A methionine on a loop between two strands stands out on the target, a DUF2501 domain-containing protein whose binding site is otherwise largely helical. The binder is an 85-residue minibinder with four helices.

Target sequence: MRNLVRVSLTGLFLGANLATAFAQATPEQMEMAYNAARNQLGVLQYCQEKGYTDGGAIDIQTKMIALIPAPADTSKADAAEATGKQGKVSAMGMEQDIATSAKAQNISEEKLCQTMADAVKQAGAQLPQ

Starting binder: MNSIIKIIIKQNYTIILILLHSLLDDDDDDDDDDDDDEKIKRKLLKKMDPPARRLFEAFFATPEGKEFWRRLMREYRRKKKKLKQ

Computed backbone of the complex, before any changes:
């Protein structure tokens, strides 16, 4: 049986079609991305308020959100950010508390917060310069 | 290609890791820890809202998305190893 034929390479050429679909994200997908980014901003604020992280990731996340077209009605995004400030991830139709996730992973909330901040900083390093 | 959308998606790294732990603990199947990374990816995508699922499916098909998933799975498995200690 083929190994999916090194799918990574052939799929990359068909991935041009996927990249085209990706580049044409629907208004629903853009609103979902905006709301998820706002929820993550709230969680980063929760982490900073607890003293687990500095403000660097919040600055980056704020710049990333500015790149996403805001929906005409931002009330869901405002609620998503408020939920995040309570330490709850709520995005993509799924949700989980930071405290519950840290406990389930047998790590501190501080470590989990630092992991979130690091991921945001890594993503932000690829912003246009 | 819209590299800004890729960057926006990448910011979800830790959120996805958090959700994976929630998702996979629900199954109570220890074999999931040793399973194919692609099977775990499909379980995650199946739980997403349809707009999110389509966006992440497209992202995971790109070279950047493959690296993102590989890195995330490496960290998930590292954390699961610590849970057994």

That methionine is the target's Met92, and the binder's Met48, Asp49, Ala52 and Phe56 initially gather around it. Binder helix 1 supplies most of the remaining interface. All structures and binding outcomes here are computational estimates, with no measurement behind them. Each variant is built on and compared with the baseline, the best design so far.

The first variant changes isoleucine 5 to tyrosine and leucine 55 to lysine, and predicted affinity falls. Tyr5 in helix 1 only grazes the target, while Lys55 in helix 3 forms a salt bridge with target Glu28. The binder shifts, however, and helix 1 loses a hydrogen bond to target Gln40 and packing against Met116 and Ala119. Neither edit can be blamed alone.

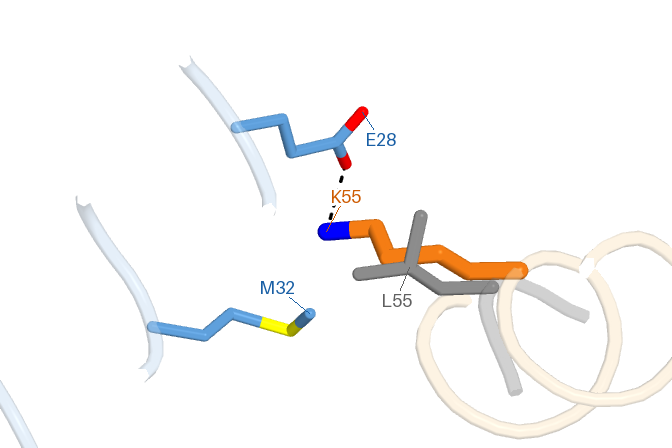
Leucine 55 to lysine, with the old binder laid onto the new pose, the old side chain gray, the new one orange, and target Glu28 and Met32 blue. Here and below, any dashes link polar atoms that lie close in one sampled model; the text counts only contacts that most of the models share.

Changing leucine 55 to valine is computed to be favorable. Leucine only brushes target Gln29 and Met32, whereas valine rests against both, suggesting that a shorter, branched side chain fits this target helix better. Val55 joins the baseline.

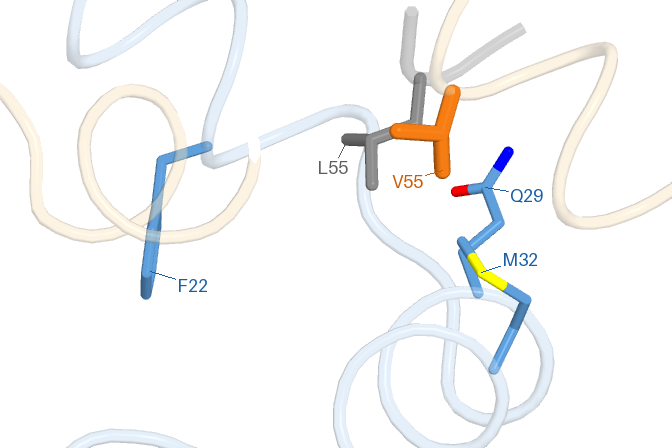
Leucine 55 to valine beside target Phe22, Gln29 and Met32.

In helix 1, isoleucine 18 to leucine gives a predicted loss. Isoleucine spans target Val89, Gln96, Ser101 and Leu112. Leucine keeps only Leu112 and adds Met116 as the binder shifts. Moving the branch point seems to cost this residue its fit against the target's strands, despite similar hydrophobicity.

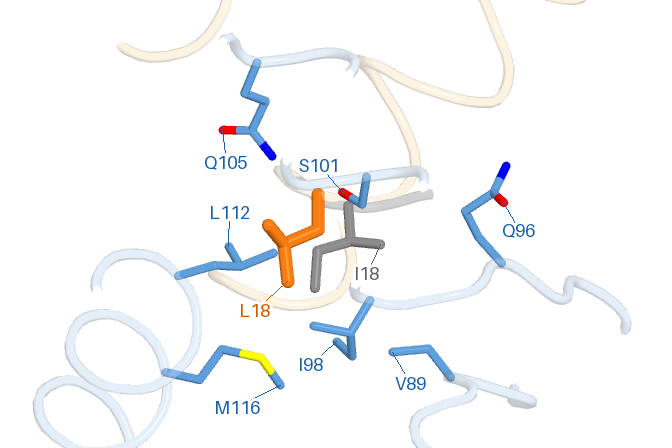
Isoleucine 18 to leucine among target Val89, Gln96, Ser101, Leu112 and Met116.

Alanine 58 to isoleucine, in helix 3, is computed to be unfavorable. Alanine has no consistent target contact in this baseline, and isoleucine merely skims target Ala21. The contacts do not explain the result.

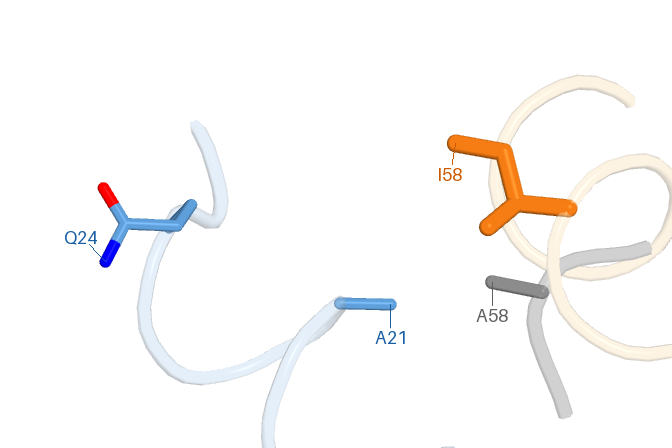
Alanine 58 to isoleucine near target Ala21 and Gln24.

With threonine 14 to proline, predicted affinity rises. Proline keeps the contact with target Met116 and adds Gln40. Elsewhere in helix 1, some packing is traded for new contacts with target Met30 and Ala33, and binder Gln11 gains a hydrogen bond to the backbone of target Val120. Proline often bends or disrupts a helix, and here it may help seat it. Pro14 is carried forward.

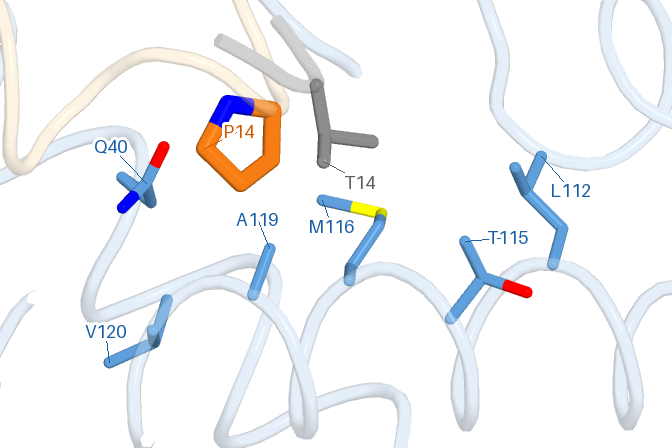
Threonine 14 to proline beside target Gln40, Met116 and Val120.

Isoleucine 18 to methionine brings a predicted loss. The longer side chain retains target Val89, Gln96 and Leu112 but exchanges Met116 for Ser101. Helix 1 also gives up its new packing on target Met30 and Ala33 and a backbone hydrogen bond to Gln40, so the cost may lie away from the edit.

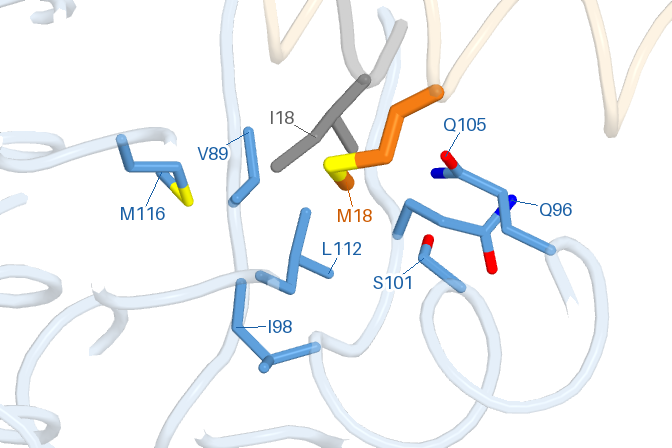
Isoleucine 18 to methionine among target Val89, Gln96, Ser101, Leu112 and Met116.

The next variant pairs aspartate 49 to serine with lysine 79 to threonine, for a predicted gain. In the binder's loop, Ser49 preserves the backbone-to-backbone hydrogen bond with target Met92 but drops aspartate's other contacts with Met92 and Gly93. In helix 4, Thr79 lies against target Gln105, where lysine makes a hydrogen bond. Removing charges may make these surfaces cheaper to strip of water, though the edits' contributions cannot be separated. Both enter the baseline.

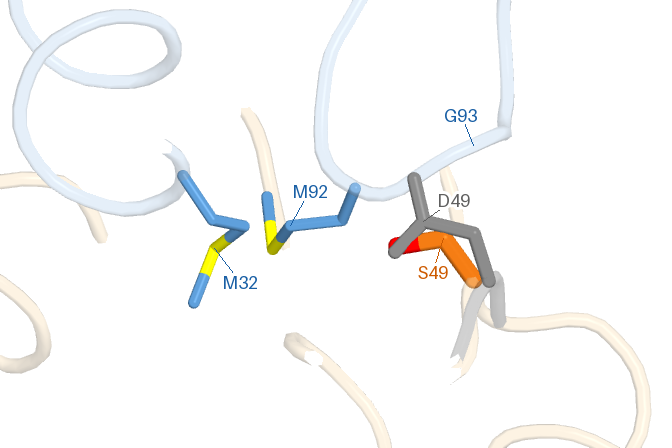
Aspartate 49 to serine near target Met32, Met92 and Gly93.

On this new baseline, isoleucine 18 to methionine is tried again, and predicted affinity falls sharply. Methionine reaches target Ser101 but now leaves both Leu112 and Met116. Binder Gln11 also loses its hydrogen bond to the backbone of target Val120. Poorer engagement of that target helix may account for the larger penalty.

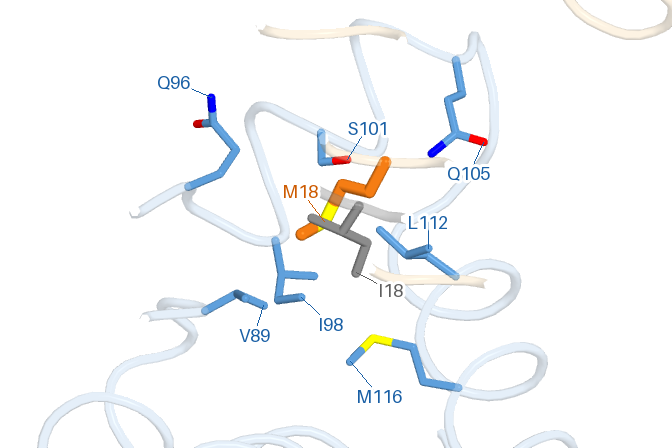
Isoleucine 18 to methionine with target Val89, Gln96, Ser101, Leu112 and Met116.

Alanine 52 to glutamine is computed to be strongly unfavorable. The alanine methyl group on helix 3 nestles against target Met32 and Met92, probably leaving no room for a long polar side chain. The variant cannot be placed reliably on the target, so its contacts are unknown.

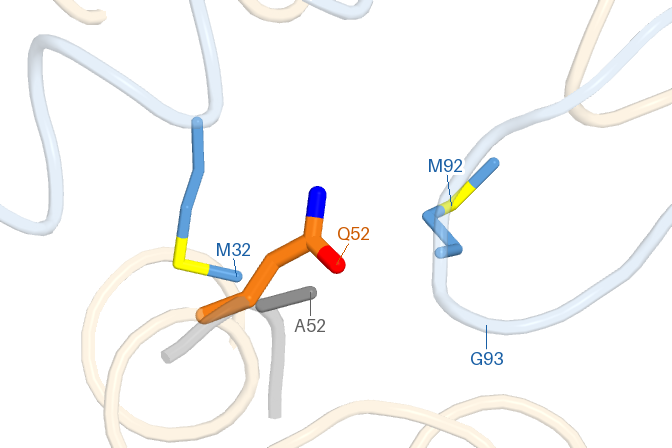
Alanine 52 to glutamine beside target Met32, Met92 and Gly93.

Glutamine 11 to serine produces a predicted loss. Serine keeps the backbone hydrogen bond to target Gln40 and the contact with Met64, but seems too short to reach Ala123 or the backbone of Val120 and Gly124. The binder's neighboring Asn12 also loses contacts, including its hydrogen bond to target Gln61.

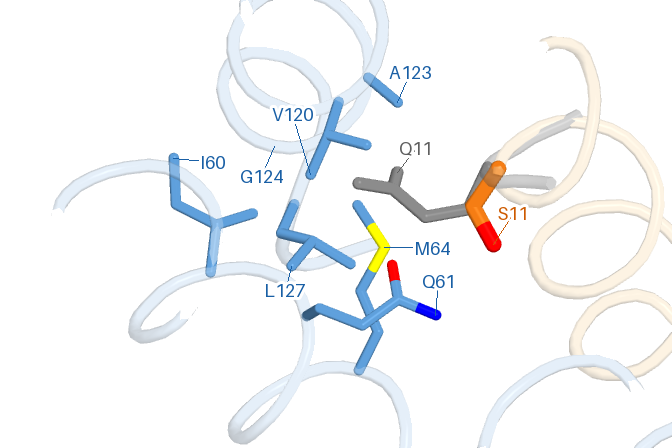
Glutamine 11 to serine near target Met64, Val120, Ala123 and Gly124.

Methionine 1 to glutamate, serine 49 to arginine, valine 55 to isoleucine and leucine 83 to tryptophan together give a large predicted loss. Trp83 in helix 4 spreads onto target Ile107, Lys111, Leu112 and Thr115, while Arg49 and Ile55 retain their predecessors' contacts. Glu1, however, loses target Phe22, and the binder shifts, rearranging the contacts of helix 1. That disturbance may outweigh the added packing, but no single edit is isolated.

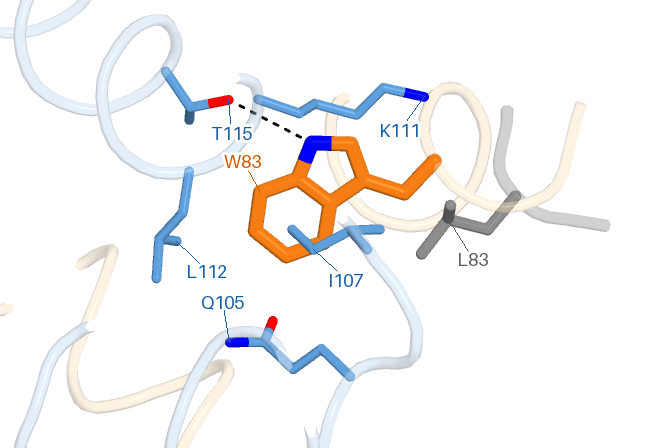
Leucine 83 to tryptophan beside target Gln105, Ile107, Lys111, Leu112 and Thr115, with the old binder laid onto the new pose.

With phenylalanine 59 to isoleucine, in helix 3, predicted affinity falls steeply. Neither residue consistently touches the target, yet binder Gln11 loses its hold on target Val120, Ala123 and Gly124. The ring may support the binder's own fold and thereby position helix 1.

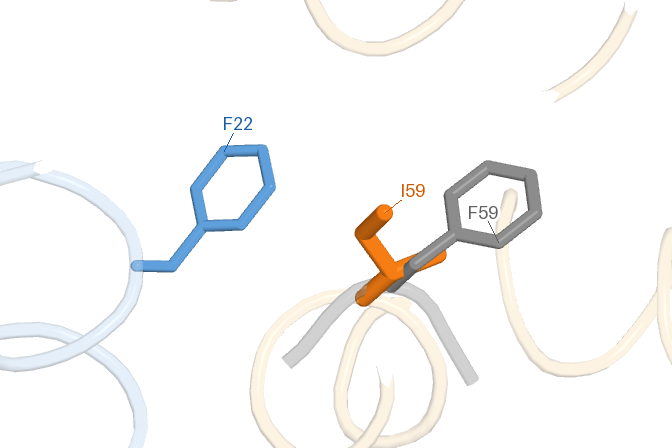
Phenylalanine 59 to isoleucine, shown with target Phe22.

Phenylalanine 56 to arginine is computed to be very unfavorable. The ring lies against target Met92, and aromatic rings generally pair well with methionine's sulfur. Arginine likely puts a charge where a nonpolar surface is needed, and no dependable model of the complex emerges.

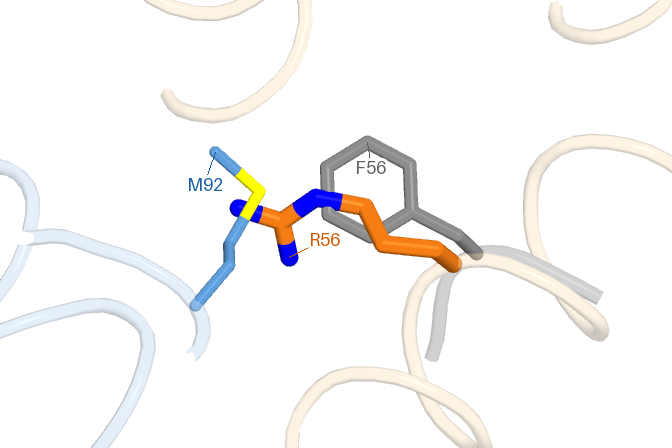
Phenylalanine 56 to arginine next to target Met92.

Another variant combines isoleucine 15 to asparagine, leucine 44 to arginine, methionine 48 to asparagine and alanine 52 to isoleucine, for a large predicted loss. In the baseline, Ile15 meets target Gln40 and Val89, Leu44 covers target Met94, and Met48 grazes target Met92 and Met94. Making these polar while enlarging Ala52 plausibly spoils the hydrophobic fit. The binder's placement becomes uncertain, and the effects cannot be separated.

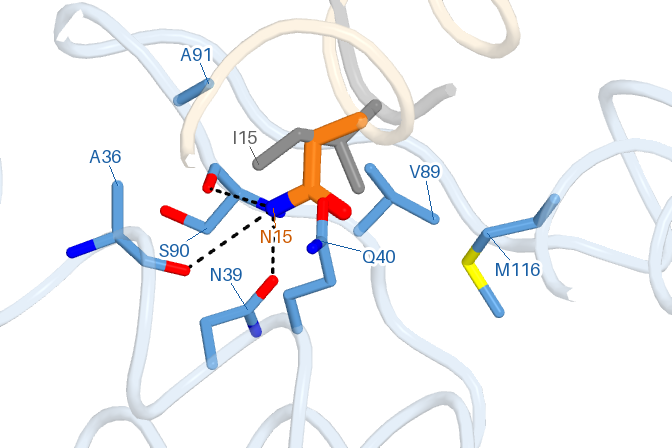
Isoleucine 15 to asparagine among target Ala36, Gln40, Val89 and Ala91.

When asparagine 2 to leucine, glutamine 11 to leucine, isoleucine 15 to valine and leucine 83 to lysine come together, predicted affinity falls substantially. Leu2 loses a backbone hydrogen bond with target Ala23, and Val15 loses one with target Gln40. Leu11 touches target Gln61, Met64 and Val120 but cannot make glutamine's side-chain hydrogen bonds. Lys83 gives up packing on target Gln105 and Asn106. Any of these could contribute.

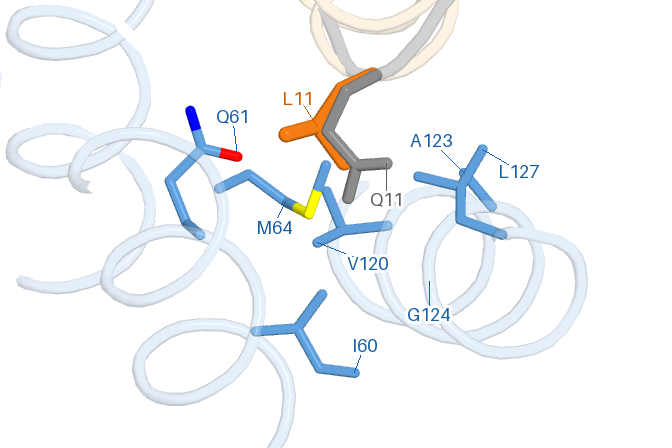
Glutamine 11 to leucine near target Gln61, Met64, Val120 and Gly124.

Glutamine 11 to serine, asparagine 12 to methionine, isoleucine 18 to methionine and lysine 82 to arginine are together computed to be favorable, and all are kept. Ser11 hydrogen-bonds to target Gln40 and touches Met64 and Val120. Met12 contacts the target only lightly, giving up asparagine's hydrogen bonds to Gln40 and Gln61. Met18 keeps target Val89, Gln96 and Leu112 and trades Met116 for Ile98 and Ser101. Arg82 hydrogen-bonds to the backbone of target Gln105, whereas lysine has no steady partner. Since Ser11 and Met18 each give a predicted loss alone, either helix 1 accommodates them differently in combination or the other edits outweigh their cost.

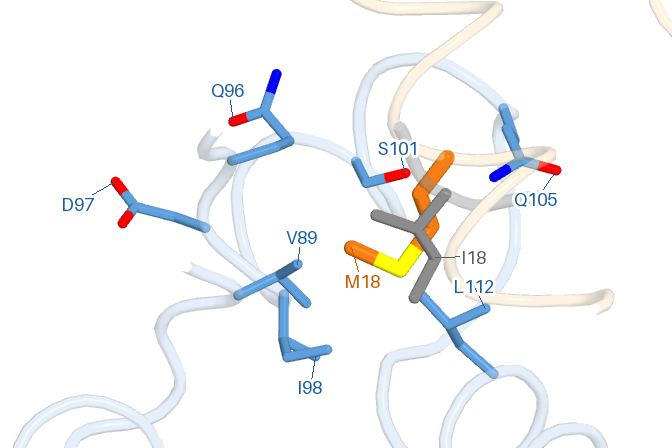
Isoleucine 18 to methionine among target Val89, Gln96, Ile98, Ser101 and Leu112.

Lysine 10 to leucine with leucine 19 to phenylalanine leaves predicted affinity about level. Leu10 loses the hydrogen bond to target Gln126, while Phe19 keeps target Val89, Met94 and Glu95 and adds Met92 and Gln96. The effects may cancel, or both may be small. The baseline stays.

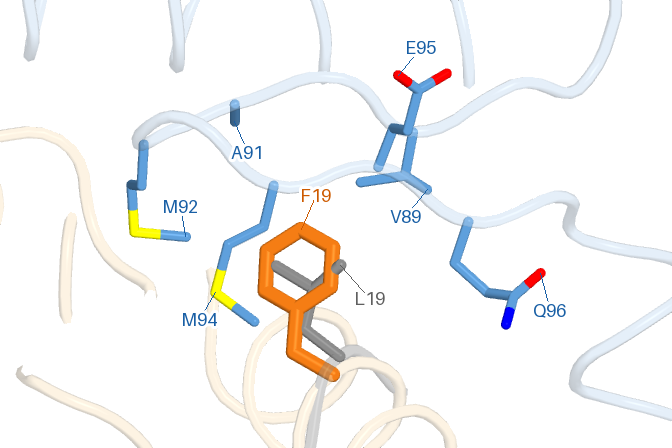
Leucine 19 to phenylalanine against target Val89, Met92, Met94, Glu95 and Gln96.

The best design carries Ser11, Met12, Pro14, Met18, Ser49, Val55, Thr79 and Arg82. Its interface is confidently modelled, and it shows a large predicted gain over the start.

Final binder: MNSIIKIIIKSMYPIILMLLHSLLDDDDDDDDDDDDDEKIKRKLLKKMSPPARRVFEAFFATPEGKEFWRRLMREYRRTKKRLKQ

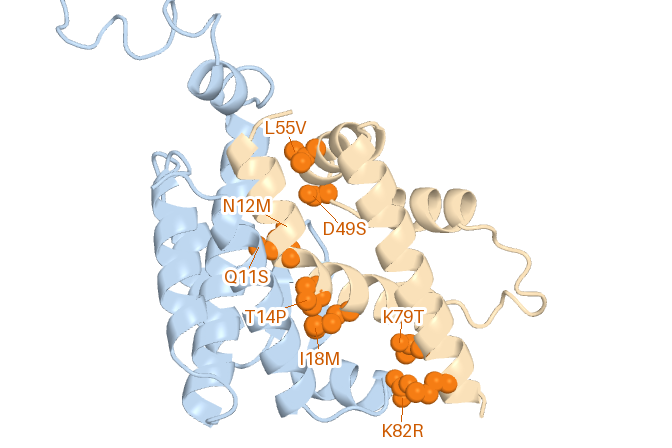
The final complex, with the target pale blue, the binder pale orange, and side chains that differ from the start as orange spheres.

Around target Met92 and Met32, the predictions favor a close nonpolar fit: a small residue at binder position 52, an aromatic ring at 56 and a compact valine at 55, with a backbone hydrogen bond from 49. They also favor retaining the binder's hydrophobic Ile15, Leu19 and Leu44 over target Val89 and Met94, and its Phe59, despite that residue's lack of steady target contact.

In helix 1, they favor proline at 14 against target Met116 and a hydrogen-bonding side chain at 11 near target Gln40 and Val120. Position 18 needs a hydrophobic side chain spanning target Val89 and Leu112. Gln11 and Ile18 beat every single replacement tried, while Ser11 and Met18 are favored only in the combination with Met12 and Arg82. In helix 4, Thr79, Arg82 and Leu83 meet target Gln105. The predictions argue against bulk at 52, charge at 56, and edits that add local contacts while displacing helix 1.